Student: The target is a Shewanella histidine kinase: MDKAKILVIDDDPVCTGVLLAILGDDYEVASANSGSGAIEVLTAMRPNLILLDITMPNINGYQVIKHLKSDNSTATIPVIVISSLVEESDKEFALKLGADDYLTKPIQPNAIQAMLDQYLAA

The starting minibinder is: PSFEERIIEILYELFKAGDFDGAMDLAEIAAEVLARREPSDLPFPELVNRITIRLLRNGYRLYAERRRQ

Here is the predicted structure of the unmutated complex.
């Protein structure tokens, strides 16, 4: 079976390293550490799911959600926010902008696996 | 009320009206103004982005809180 493709958009190499360690055996994981890097990856491949950090230094992650969901080529790709922002209003805001779900850091292996199973199941 | 407090109230009204694009535009513009006033070691674009997110978070939090009351 071809592995599902996961794009991680996060500028923290610790977080991307943890996600690769958790997911890399079962999924094809690509990463981008900037908004322009993410656009470059998205022009070269179409992931089955995007993991997005909304607090990157040089990019408004909320605008990334809006742009991904307003562009027909990417609008159907599930976008899961992964964030250190833990307030209920933070989750609600991301979901209202179009994110499909929200996980808080630190990432628990079972939680991210369950999320991927949910959104990658047909 | 401070400039930031006034912006947060306007963001609340924009969120209440469902104008999320307007809220994001206002927050970016206001963040540039605030970034010129804040002492910081961050490059200016990074500081602007941090303040933009802070404004959006606080405006939406205010909307969420008032909607529940």
């Amino acid at each position: 079976m071809d592995k599902a493709k996961i794009l991680v958009i996060d500028d923290d190499p610790v977080c991307t390293g943890v996600l690769l360690a958790i997911l890399g055996d079962d999924y094809e994981v690509a990463s981008a550490n900037s908004g322009s890097g993410a656009i470059e990856v998205l022009t070269a491949m179409r992931p089955n799911l995007i993991l997005l950090d909304i607090t990157m230094p040089n990019i408004n992650g909320y605008q990334v959600i809006k742009h991904l969901k307003s562009d027909n080529s990417t609008a159907t790709i599930p976008v899961i926010v992964i964030s250190s922002l833990v307030e209920e209003s933070d989750k609600e805001f991301a979901l209202k902008l179009g994110a499909d779900d929200y996980l808080t850091k630190p990432i628990q292996p079972n939680a991210i696996q369950a999320m991927l199973d949910q959104y990658l199941a047909a | 009320p401070s400039f930031e407090e006034r912006i947060i109230e306007i963001l609340y009204e924009l969120f209440k009206a469902g104008d999320f694009d307007g809220a994001m535009d206002l927050a970016e513009i206001a963040a540039e103004v605030l970034a010129r006033r804040e002492p910081s070691d961050l490059p200016f674009p990074e500081l602007v982005n941090r303040i933009t997110i802070r404004l959006l978070r606080n405006g939406y939090r205010l909307y969420a809180e008032r909607r529940r009351q």

Tutor: All structures and effects on binding here are a model's predictions, not measurements.

Student: What happens with the binder swaps P1→M, Y60→W and A64→V?

Tutor: That variant ranks worse, and the model cannot place it reliably. In the starting design, our reference, Y60 hydrogen-bonds to target E92 and rests against target F93. Bulkier tryptophan lacks that hydroxyl and may fit poorly, though the swaps aren't separated.

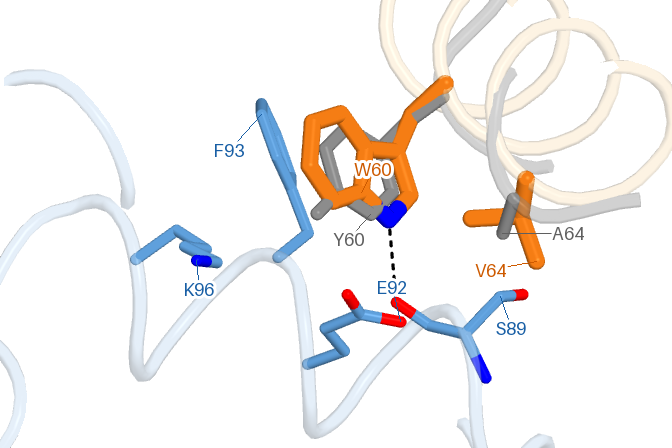
Y60→W and A64→V near target S89, E92 and F93, with old side chains gray, new ones orange and target residues blue. Each close-up shows one of several predicted models, with close polar atoms joined by dashes; the text goes by what most predictions agree on, which may be fewer bonds.

Student: And I53→N with A64→L?

Tutor: It ranks lower, with no dependable pose. Binder I53 lies against target Y62, while A64 only grazes target S89 and E92. Polar asparagine may suit the aromatic neighbor less well.

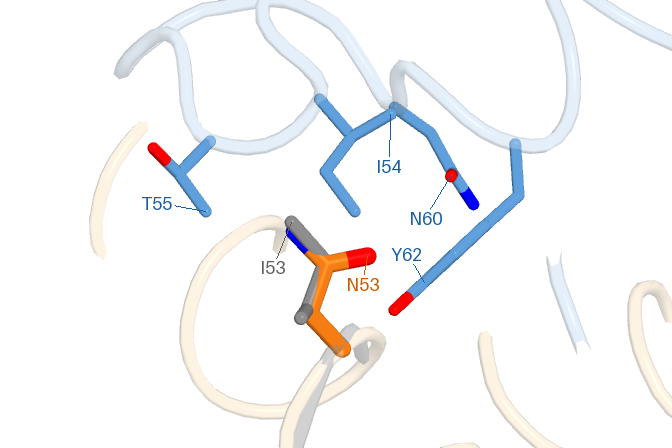
I53→N near target N60 and Y62, overlaid on the reference pose.

Student: What about L26→I, R37→E and A64→V?

Tutor: This ranks far better and becomes the reference. On the binder's third helix, the larger V64 settles against target S89, as Y60 now does too. Positions 26 and 37, on the second helix, make no lasting target contact, but no swap can be credited alone.

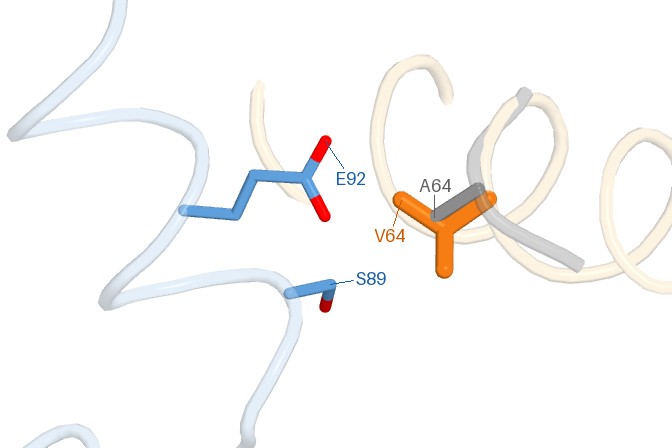
A64→V beside target S89 and E92.

Student: Next, R6→E and L42→E?

Tutor: The variant ranks higher, so both carry forward. Neither position touches the target steadily before or after, so contacts don't explain it. Added negative surface charge might matter.

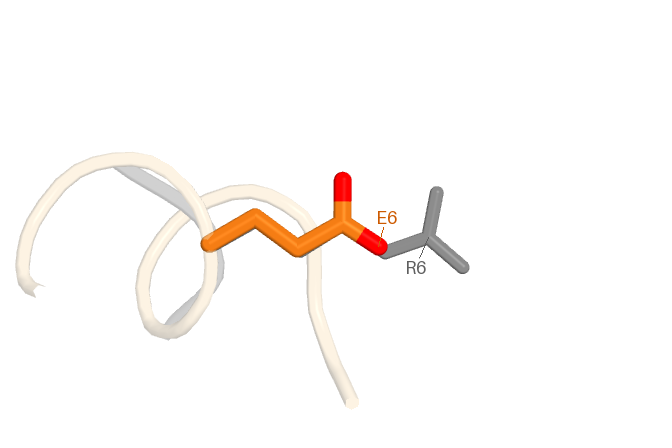
R6→E, with no target residue close enough to draw.

Student: How do E46→S, V64→A and R67→K fare?

Tutor: They rank worse. The smaller residues loosen binder 46's contact with target P57 and binder 64's with target S89. K67 keeps the salt bridge to target E92 but sits near target K96, where like charges may repel.

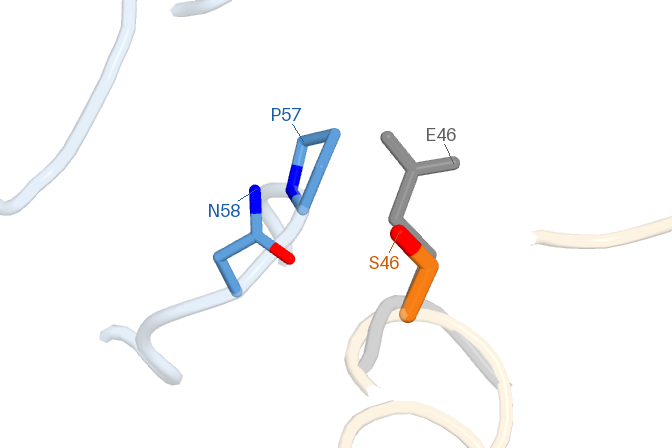
E46→S beside target P57 and N58.

Student: What of F15→W, Y60→Q and V64→R?

Tutor: By the model, this is far less likely to bind, and its placement is uncertain. Binder F15 and Y60 both lean on target F93 in the reference. Enlarging one ring and removing the other may disrupt that cluster, and arginine may crowd target S89.

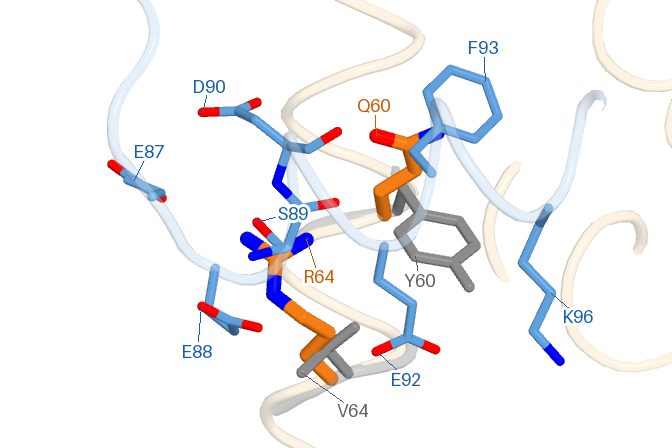
Y60→Q and V64→R near target S89, E92 and F93, overlaid on the reference pose.

Student: And I53→V with R67→N?

Tutor: It ranks far lower. V53 still meets target Y62, but short, neutral N67 loses the salt bridge to target E92, and binder Y60 and V64 come away from target S89. The lost charge pair is a plausible cause.

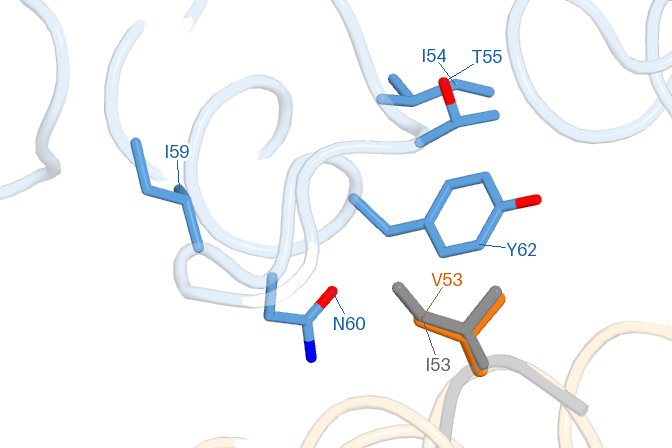
I53→V near target N60 and Y62.

Student: What do P1→S and V64→A do?

Tutor: The ranking is about level, and the reference stays. Binder position 1 has no steady contact either way, and A64 merely brushes target S89 and E92. This suggests valine's closer fit adds little here.

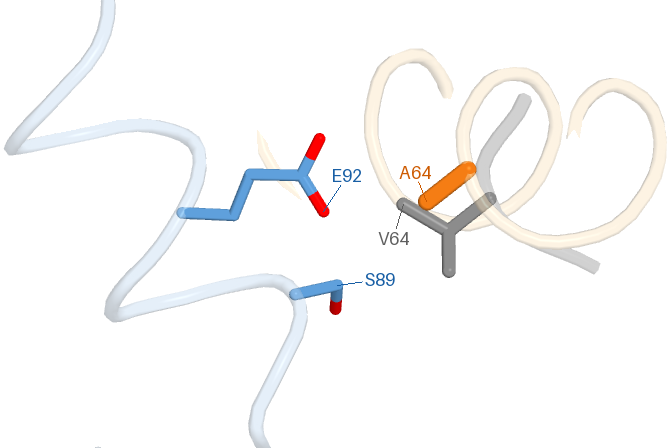
V64→A beside target S89 and E92.

Student: How about Y60→Q and R61→L?

Tutor: That ranks far worse, without a trustworthy pose. Glutamine removes the ring lying across target S89, E92 and F93, and leucine cannot replace arginine's salt bridge to target E87. Either loss could matter.

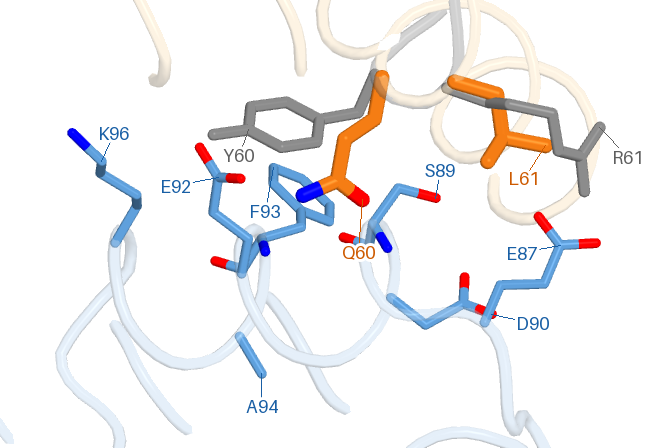
Y60→Q and R61→L near target E87, E92 and F93, overlaid on the reference pose.

Student: Then D21→Q, I53→N and R67→H?

Tutor: The model finds binding far less likely. N53 stays against target Y62 and adds a hydrogen bond to target N60. However, binder 21 and 67 lose their salt bridges to target K66 and E92, respectively, and binder N49 stops nestling against target I59. The new bond apparently cannot compensate.

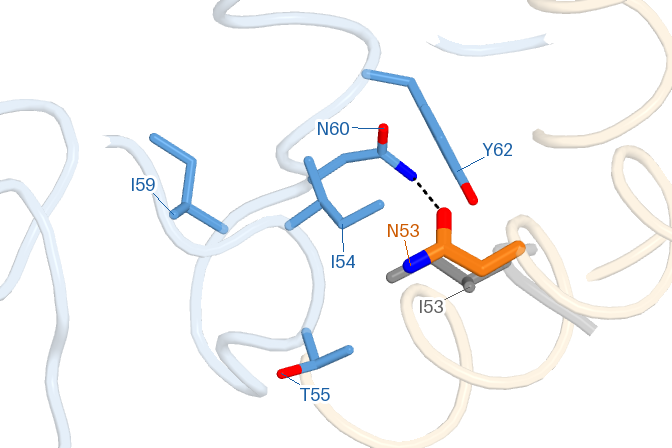
I53→N among target I59, N60 and Y62.

Student: What follows from F15→I, M24→R and R67→Y?

Tutor: A far lower ranking, with no reliable placement. In the reference, F15 touches target F93, M24 covers target Y62 and Q63, and R67 pairs with target E92. Burying a charge in methionine's place could be costly, but all three sites change together.

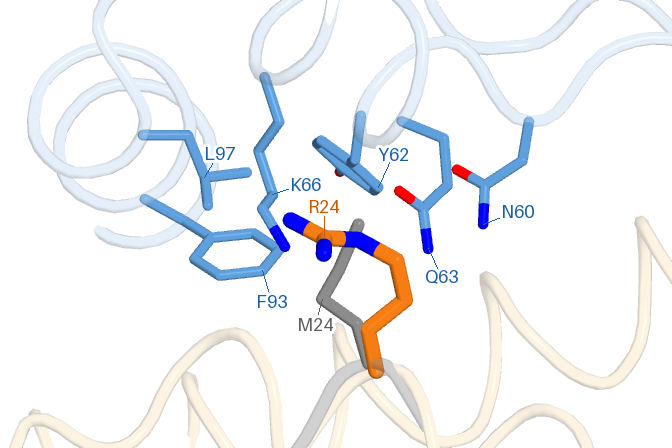
M24→R near target Y62, Q63 and K66, overlaid on the reference pose.

Student: And F15→M with V64→N?

Tutor: This ranks far worse. M15 still reaches target F93, and N64 trades contact with target S89 for a hydrogen bond to target E92. Elsewhere, target K66 switches from binder D21 to D25, and binder N49 rearranges its hydrogen bonds, leaving target I59. Perhaps the reference side chains seat the helices better.

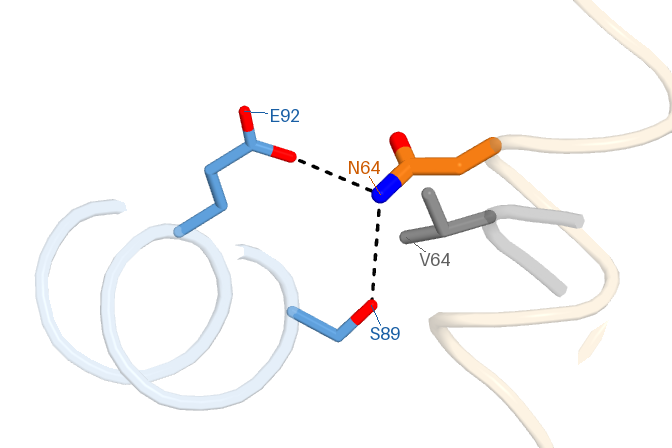
V64→N beside target S89 and E92.

Student: What about V48→T and I51→T?

Tutor: It ranks better and is the new reference. Neither third-helix position contacts the target steadily, whether hydrophobic or polar. Binder E28 regains a hydrogen bond to target Q63 seen in the starting design, so the benefit may be indirect.

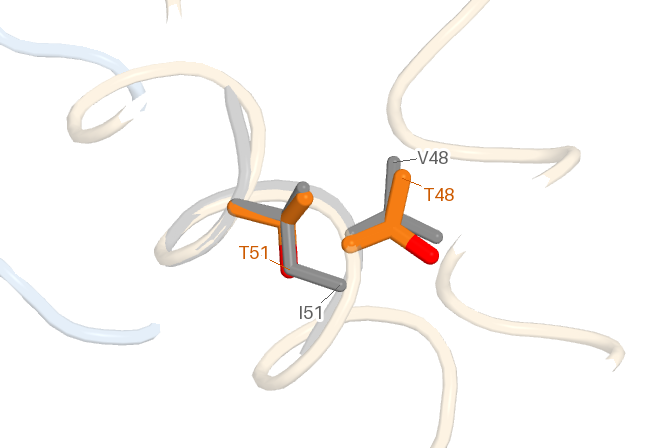
V48→T and I51→T, with no target residue close enough to draw.

Student: Suppose we take E6→R, E37→R and T51→I?

Tutor: Those reversals rank far lower, and the pose changes. Previously without steady contacts, binder 6 now forms salt bridges with target E87 and D90, and binder 37 with target E92. Position 51 stays uninvolved. The arginines may draw this acidic patch into a competing arrangement, although the starting design has both without adopting it.

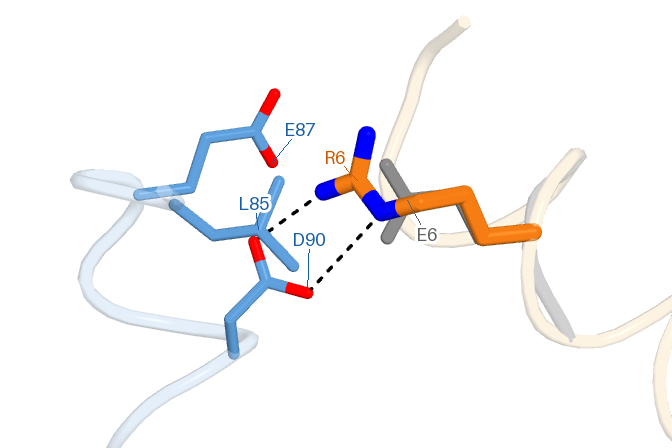
E6→R near target L85, E87 and D90, with the old binder overlaid on the new pose.

Student: How do N49→W, Y60→S and R68→Y compare?

Tutor: They make predicted binding far less likely, leaving no convincing pose. Binder N49 hydrogen-bonds to the target's loop backbone at M56, P57, I59 and N60, a job tryptophan probably cannot take over from a compact amide. Binder Y60's ring and R68's salt bridge to target E88 also go.

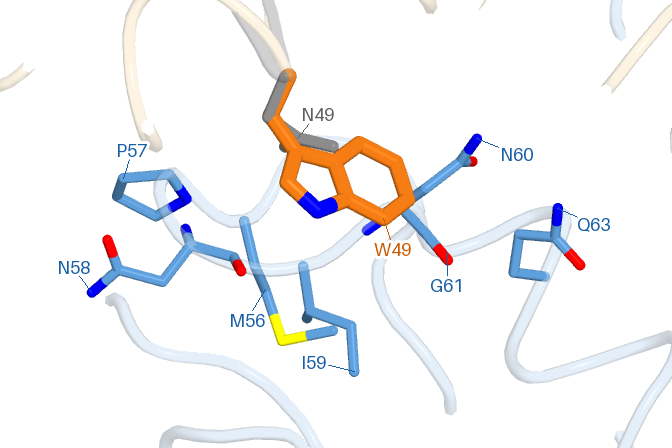
N49→W near the target loop from M56 to N60, overlaid on the reference pose.

Student: And E46→K with R57→M?

Tutor: The pair ranks far worse. K46 keeps contact with target N58 but not P57. M57 still lies against target Y62 and L85, yet loses the salt bridge to target D90, and binder R61 shifts there from target E87. Arginine's charge may therefore matter alongside its length.

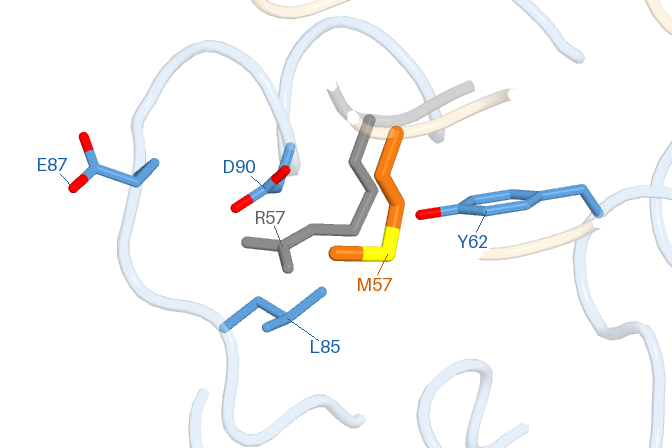
R57→M among target Y62, L85, E87 and D90.

Student: What about M24→F, E46→S and V64→A?

Tutor: It ranks far lower, and the model cannot settle on a pose. Rigid phenylalanine may fit target Y62 and Q63 less well than flexible methionine. The other swaps trim side chains that meet target P57, N58 and S89, so the cause may be shared.

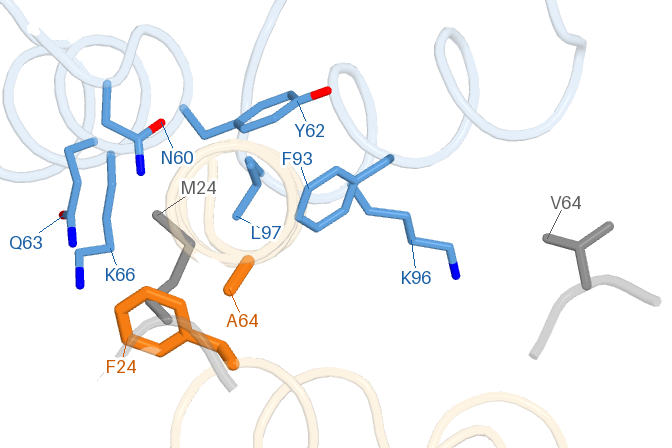
M24→F and V64→A near target Y62, Q63 and F93, overlaid on the reference pose.

Student: Which design ranks best overall?

Tutor: The one carrying R6→E, L26→I, R37→E, L42→E, V48→T, I51→T and A64→V. It ranks far better than the start, with a confidently predicted interface: PSFEEEIIEILYELFKAGDFDGAMDIAEIAAEVLAREEPSDEPFPELTNRTTIRLLRNGYRLYVERRRQ

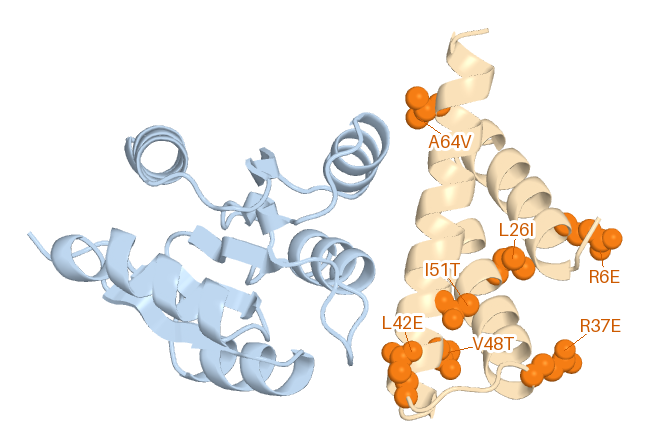
The final complex, with the target pale blue, the binder pale orange and side chains that differ from the start as orange spheres.

Student: So what does this target want from a binder?

Tutor: The predictions favor aromatic and hydrophobic side chains around target F93, supplied by binder F15, F20, L56 and Y60, whose hydroxyl can also bond to target E92. Along target M56 to Q63, they favor the binder's compact amide N49, flexible M24, hydrophobic I53 and glutamates E28 and E46.

They also favor matched charges: binder R57, R61, R67 and R68 face target D90, E87, E92 and E88, respectively, and binder D21 faces target K66. Away from the interface, glutamates at binder 6, 37 and 42 and threonines at 48 and 51 accompany higher rankings, while valine and alanine seem comparable at 64.

Because the swaps come in groups, these preferences are inferences. Still, the predictions argue against removing interface rings or salt bridges, enlarging binder 24 or 49, and placing arginines at binder 6 and 37.